# Swapping side chains on an antibody Fv against a PemK/MazF family toxin

The target was a bacterial type II toxin-antitoxin system toxin of the PemK/MazF family: MPITIHPKVGQILLCDFSRGFKEPEMVKPERPVIVLSPEMKGRPRLVTVVALSTTPPNPVMPYHLELPRACLPQLGRFQDRRSWVKGDMVYAVGFHRLELIRLGKRDPNTGKRLYFKDRLGRERMRDVYACVLQALNLGRLEPHL

The starting Fv was: VH: QVQLQESGPGLVKPSETLSLTCTVSGFSDSPIYLHWVRQAPGKGLEWLGVITRSGATGYNTPFTSRLTISVDTSKNQFSLKLSSVTAADTAVYYCARLWPPTTQHWGQGTLVTVSS VL: EIVLTQSPDFQSVTPKEKVTITCRASQSVNNNLHWYQQKPDQSPKLLIKHTSVLESGIPSRFSGSGSGTDFTLTINSLEAEDAATYYCQQSLNYALTFGQGTKLEIK

Predicted structure:
Amino acid sequence: MPITIHPKVGQILLCDFSRGFKEPEMVKPERPVIVLSPEMKGRPRLVTVVALSTTPPNPVMPYHLELPRACLPQLGRFQDRRSWVKGDMVYAVGFHRLELIRLGKRDPNTGKRLYFKDRLGRERMRDVYACVLQALNLGRLEPHL
Amino acid sequence: QVQLQESGPGLVKPSETLSLTCTVSGFSDSPIYLHWVRQAPGKGLEWLGVITRSGATGYNTPFTSRLTISVDTSKNQFSLKLSSVTAADTAVYYCARLWPPTTQHWGQGTLVTVSS
Amino acid sequence: EIVLTQSPDFQSVTPKEKVTITCRASQSVNNNLHWYQQKPDQSPKLLIKHTSVLESGIPSRFSGSGSGTDFTLTINSLEAEDAATYYCQQSLNYALTFGQGTKLEIK
């Protein structure tokens, strides 16, 4: 189900790239993403995000960031894998492409599906922005993060 | 306080494998990007490769056939193995954490001499 | 591979004078160019990051400038403790590469 409320910076969502994106812009129809942009006046239902991958980069580059396992649920596509921020894969996407990550279980009291809602904290987001800045050739801004 | 310490034999015979360990302390769950850099006597600095906490690597092209960098995360130990060494591999070997690229911690370096 | 070429290889300088060292990259590194000082039997020490940003604890007599392919390290009013070898280094891509070094001696 697509989101209807603007997500928080550092939130991790699933993004549908299956329509309107072509190689080399995106090679997979669905990817997890990290929210980079806050809600801004005059920008309804649009979010800037950075892509994640569970495939290790080969070779590792300065714009790649390996996330701790605790940043993501150890279920489904994330099971027994590390996730990597691809700092060169930044996109502006509408709410219709974004949905919460399912935990694969239900609340025993309400019967409703449970979703992953954790946000990356300040230190982790500093690392995420650092690898994005590296990809944008703005590495000198890193000390200000 | 991040601290890095290289260790290993100071003398290696030609054609054998040079093997070094870098022990790292002072990290919590921050990214570890552990680099190996060497410096032959009287020469400049030469980057060998990088490894992450989970073992993803990048190697300098001339060394791809001879160099292996590995990690034992239970001991916070990073290893370098360079096979088929010659006198040209005599150098001071450093491990360094370079992440982001300008946040740096260097080991003291250890001299490895390749000699009969 | 990005090759960095420093100039000069060696310089003998009188105390209190201004020193300039140049680094030229074989292709643009934008501002991903850093400067190190290395004294005998010591690990390299970062002086200048991202072309012109002084590392914490480094004296203000050190400065950096340039962009793209041409970069300069400047030491205003040289002091005896500045006798060392200086290296430029790029971080645009792995493999990281260093300049060949500039050895600085005090007269």

The site covered the target's loop and strand from V60 to E66, nearby W84, and a largely helical stretch from R124 onward. Binder residues are labelled heavy or light, and all others are the target's. Numbering is sequential along each chain, not an antibody scheme. Every structure and change in binding here was computed, not measured. Each variant was compared with the parent, the best design at that point.

## Around the strand and the N137 edge

The first variant swapped heavy S to G at position 54 and light N to D at position 30. The serine had hydrogen-bonded to E66 through both side chain and backbone, and the asparagine to N137. Predicted binding was about the same, so the parent stayed. Glycine kept the backbone bond and aspartate still engaged N137. A new bond from the heavy R53 backbone to E66 may have offset the missing hydroxyl.

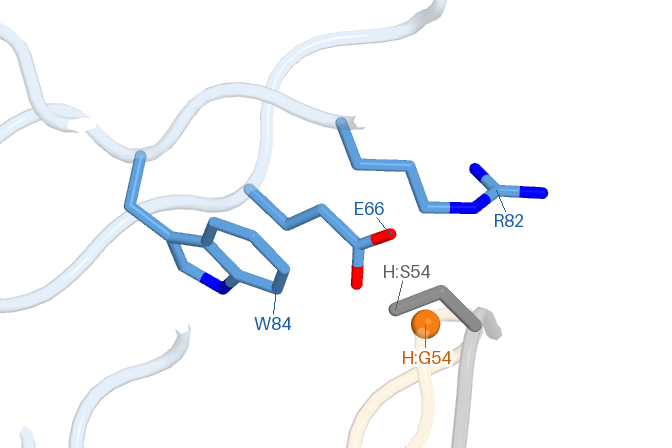
Heavy S to G at position 54 near E66, R82 and W84, with the old side chain gray, the new one orange and target residues blue. Here and below, any dashes link polar atoms that lie close in one sampled model; some don't hold up in repeat predictions, and the text doesn't count them.

Next came heavy Y to K at position 33 and light A to V at position 95. The tyrosine had bonded to the backbone of H64 and E66, while the alanine had no consistent contact. The pair was predicted to bind far worse. No reliable pose emerged, leaving the responsible swap unknown.

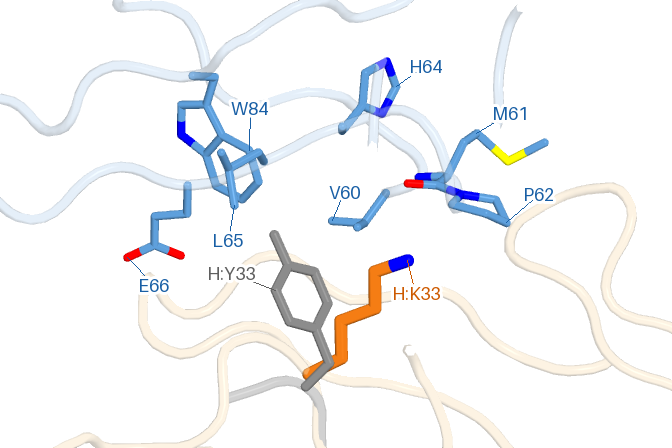
Heavy Y to K at position 33, overlaid on the parent's pose near H64 and E66.

Heavy W to Y at position 99 and light Y to H at position 94 changed two aromatics, the first resting against L65 and the second against V60, M61 and P62. This was predicted to destabilize the complex severely. The pose was uncertain, but smaller rings may have covered these hydrophobic surfaces poorly.

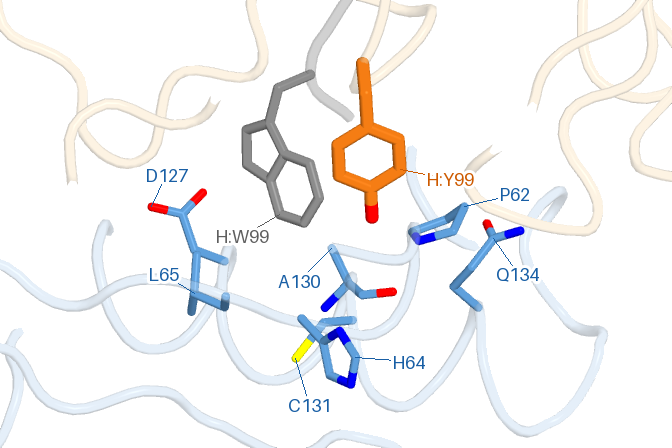
Heavy W to Y at position 99, overlaid on the parent's pose near P62, L65 and C131.

Light N to F at position 30 replaced an amide that touched and hydrogen-bonded to N137. The variant was expected to be a weaker binder, and it could not be placed reliably. Phenylalanine cannot make that side-chain bond, which perhaps mattered in this parent.

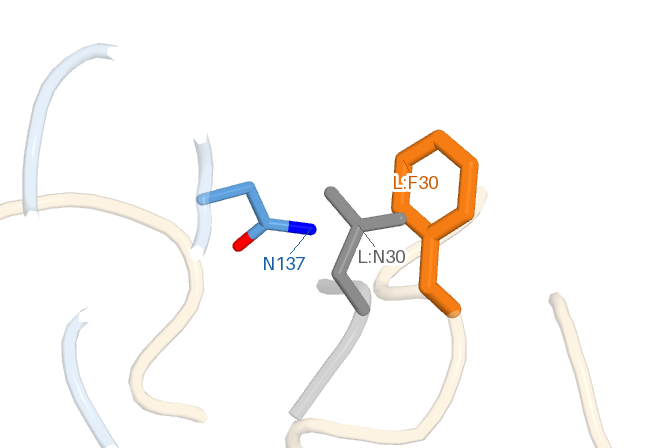
Light N to F at position 30 beside N137.

Heavy Y to F at position 33 removed the hydroxyl facing the H64 and E66 backbone, while light N to P at position 31 changed a residue grazing N137 and R140. Predicted binding fell sharply, with no dependable pose. Either lost hydrogen bonding or a proline-constrained loop could have been responsible.

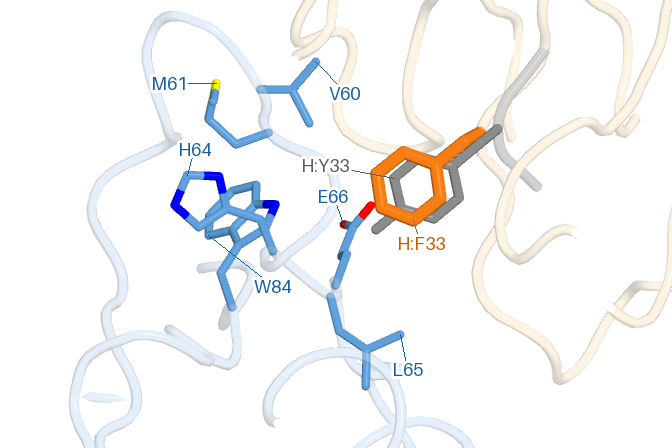
Heavy Y to F at position 33 near H64, L65 and E66.

Another variant paired heavy T to N at position 52 with light S to V at position 91. The threonine had lain against V60 and W84 and bonded to E66, and the serine's backbone had bonded to Q134. A much weaker binder was predicted. Without a trustworthy structure, crowding at either position was only a guess.

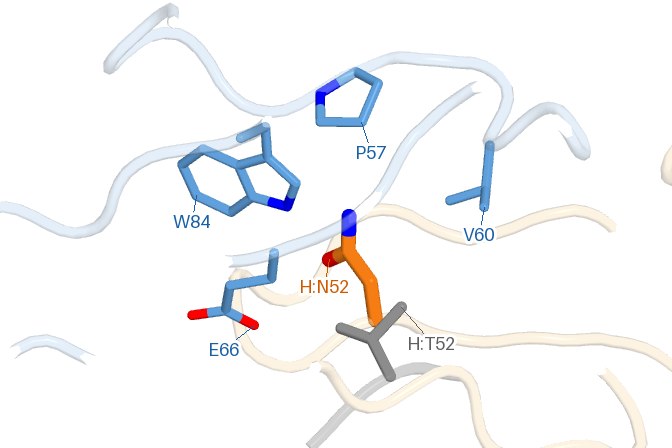
Heavy T to N at position 52 among V60, E66 and W84.

Heavy Y to L at position 33 and heavy S to I at position 54 replaced two hydrogen-bond partners of E66, the tyrosine also reaching H64. Together they were predicted to diminish binding greatly. The geometry was unresolved, though aliphatic side chains plausibly left the strand's polar groups unsatisfied.

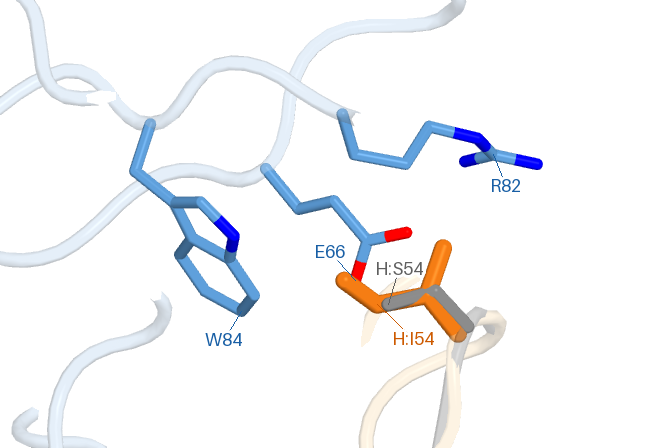
Heavy S to I at position 54, overlaid on the parent's pose near E66 and W84.

## The P59 to H64 stretch and the light-chain contacts

Still on the starting design, heavy G to N at position 58 was combined with light V to I at position 53. The old residues had only brushed P59 and R140, respectively. This variant was predicted to bind better and became the parent. Asparagine met P59 and bonded to the V60 backbone, and isoleucine reached P143, although light N32 lost its bond to Q134. Both larger side chains may have filled unused space, but neither was tested alone.

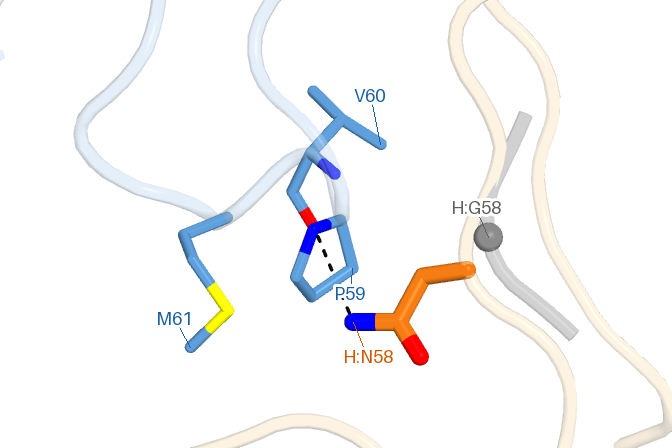
Heavy G to N at position 58 beside P59, V60 and M61.

Heavy Y to H at position 33 followed, replacing a tyrosine that in this parent bonded to the backbone of H64 and L65. The swap was predicted to boost binding and was kept. Histidine retained the H64 bond, heavy W99 gained one to the P62 backbone, and heavy N58 settled against V60. A compact polar ring apparently preserved backbone recognition while letting its neighbours fit more closely.

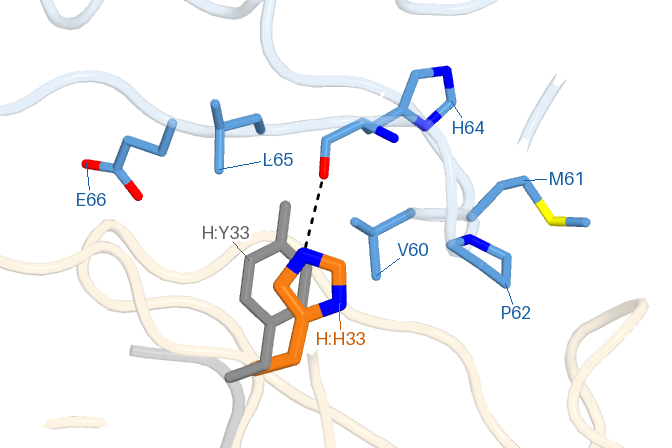
Heavy Y to H at position 33 near P62, H64 and L65.

Light S to E at position 91 put a charge on a residue that bonded to Q134 through its backbone. It was predicted to bind far worse, and no credible pose was found. The position may have lacked room for a long, charged side chain.

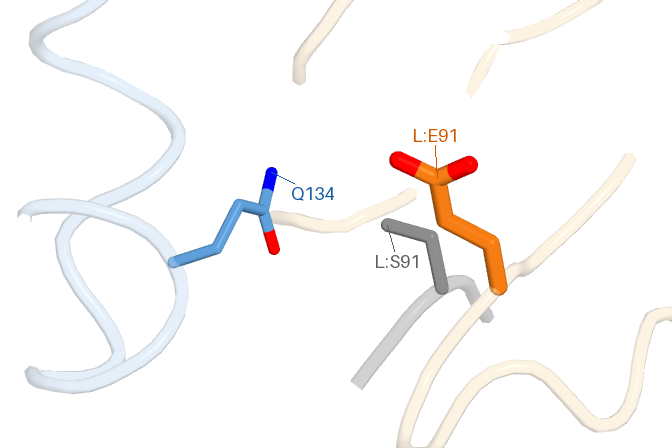
Light S to E at position 91 beside Q134.

With light Y to V at position 94, the ring covering V60, M61 and P62 was removed. This alone was predicted to destabilize the complex greatly. The new contacts were uncertain, but valine was probably too short to span that patch.

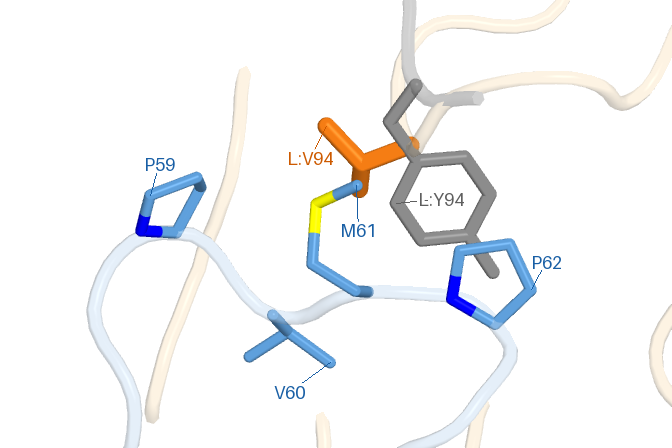
Light Y to V at position 94 near V60, M61 and P62.

## The helical face and its neighbours

Heavy H to R at position 33 came with heavy T to Y at position 102. The histidine had bonded to the H64 backbone, and the threonine to E142. The result was expected to be a weaker binder. Arginine bonded to the backbone of M61, P62 and H64, and tyrosine to D127. However, heavy W99 lost its bond to P62, heavy S30 its bond to R124, and heavy D29 its contact with P68, which perhaps outweighed the gains.

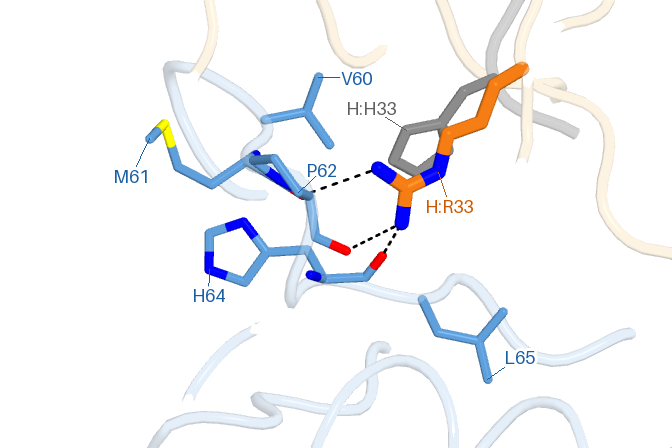
Heavy H to R at position 33 near M61, P62 and H64.

The next pair was heavy R to E at position 53 and light H to K at position 50. The arginine had sat near the similarly charged R82, while the histidine lay against G139 and R140 and bonded to the G139 backbone. Predicted binding dropped steeply, leaving no reliable pose. Putting lysine near R140 may have cost more than any relief of repulsion at R82.

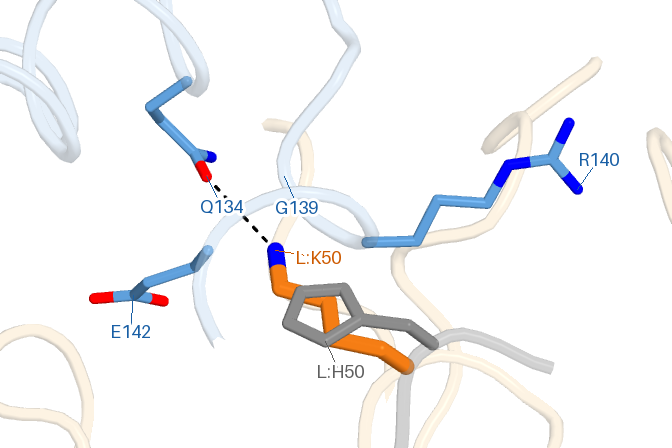
Light H to K at position 50 near G139, R140 and E142.

Heavy T to Y at position 102 then returned alongside light S to G at position 91, changing residues bonded to E142 and Q134, respectively. The combination was predicted to stabilize the complex, and both swaps were carried forward. Tyrosine touched and bonded to D127, while glycine kept the backbone bond to Q134. The ring's reach or the room freed by glycine could have helped. This also suggested that arginine had been the liability in the earlier pairing.

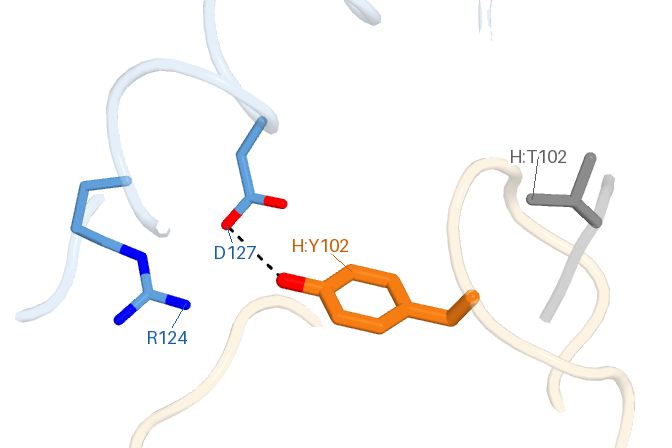
Heavy T to Y at position 102 near R124 and D127, with the old binder overlaid on the new pose.

Heavy P to I at position 101 and light N to S at position 93 altered a proline resting on A130 and E142 and an asparagine against M61. The variant was predicted to bind worse. Both replacements only skimmed the target, and gains elsewhere, including at R124, apparently did not repay the looser fit.

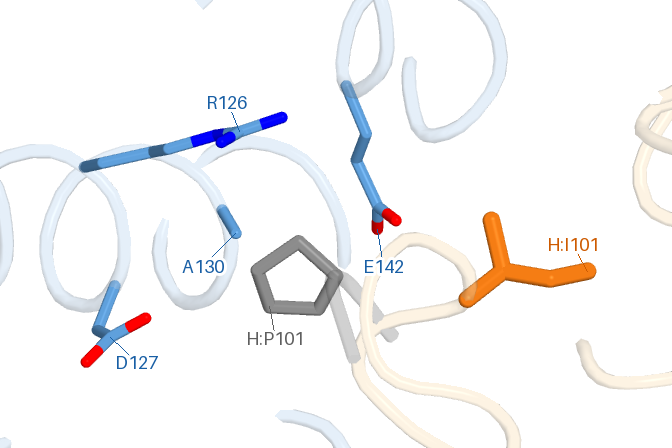
Heavy P to I at position 101 near A130 and E142.

Heavy Y to T at position 102 and light I to V at position 53 restored two starting residues. The tyrosine had engaged D127, and the isoleucine R140 and P143. Reverting them was predicted to diminish binding. Threonine touched E142 without a hydrogen bond and valine made only glancing contact, suggesting that reach mattered at one or both positions.

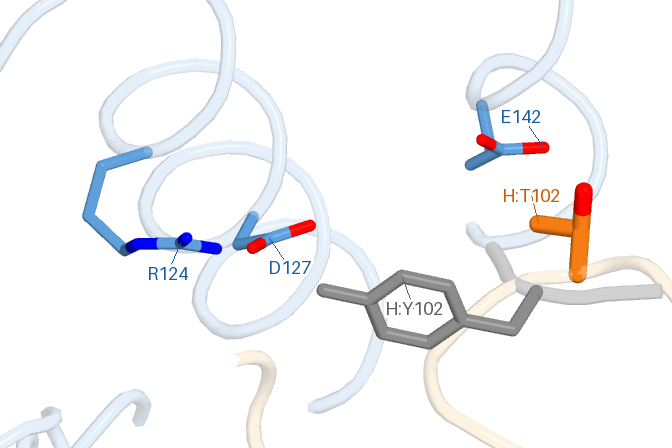
Heavy Y to T at position 102 near D127 and E142.

Light N to F at position 30 was tried again, now in a parent whose asparagine touched N137 without a hydrogen bond. Predicted binding was essentially unchanged, and the parent stayed. Phenylalanine also lay against N137. Having no bond to lose may explain why the swap was tolerated this time.

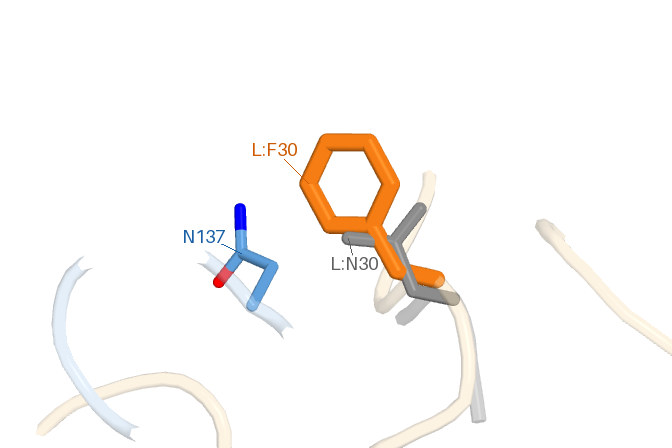
Light N to F at position 30 next to N137.

## The whole interface

The best design carried heavy H33, N58 and Y102 with light I53 and G91, and was predicted to bind far better than the start: VH: QVQLQESGPGLVKPSETLSLTCTVSGFSDSPIHLHWVRQAPGKGLEWLGVITRSGATNYNTPFTSRLTISVDTSKNQFSLKLSSVTAADTAVYYCARLWPPYTQHWGQGTLVTVSS VL: EIVLTQSPDFQSVTPKEKVTITCRASQSVNNNLHWYQQKPDQSPKLLIKHTSILESGIPSRFSGSGSGTDFTLTINSLEAEDAATYYCQQGLNYALTFGQGTKLEIK

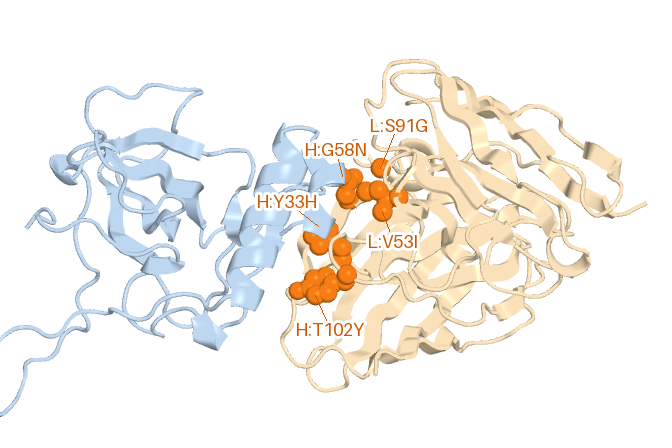
The final complex, with the target pale blue, the binder pale orange and side chains that differ from the start as orange spheres.

Along the target's loop and strand, the predictions favored backbone hydrogen bonds flanked by aromatic packing. The clearest evidence, from single swaps, supported histidine at heavy 33 and tyrosine at light 94. Heavy N58 and W99 also bonded to target backbone, and the small hydroxyl residues heavy T52 and S54 met E66, though glycine appeared tolerable at heavy 54.

On the helical face, the favored set was proline at heavy 101, tyrosine at heavy 102, histidine at light 50, isoleucine at light 53 and a very small residue at light 91, mostly on evidence from paired swaps. The predictions argued against glutamate at light 91, shrinking the interface aromatics at heavy 99 and light 94, and replacing hydrogen-bonding side chains with purely hydrophobic ones.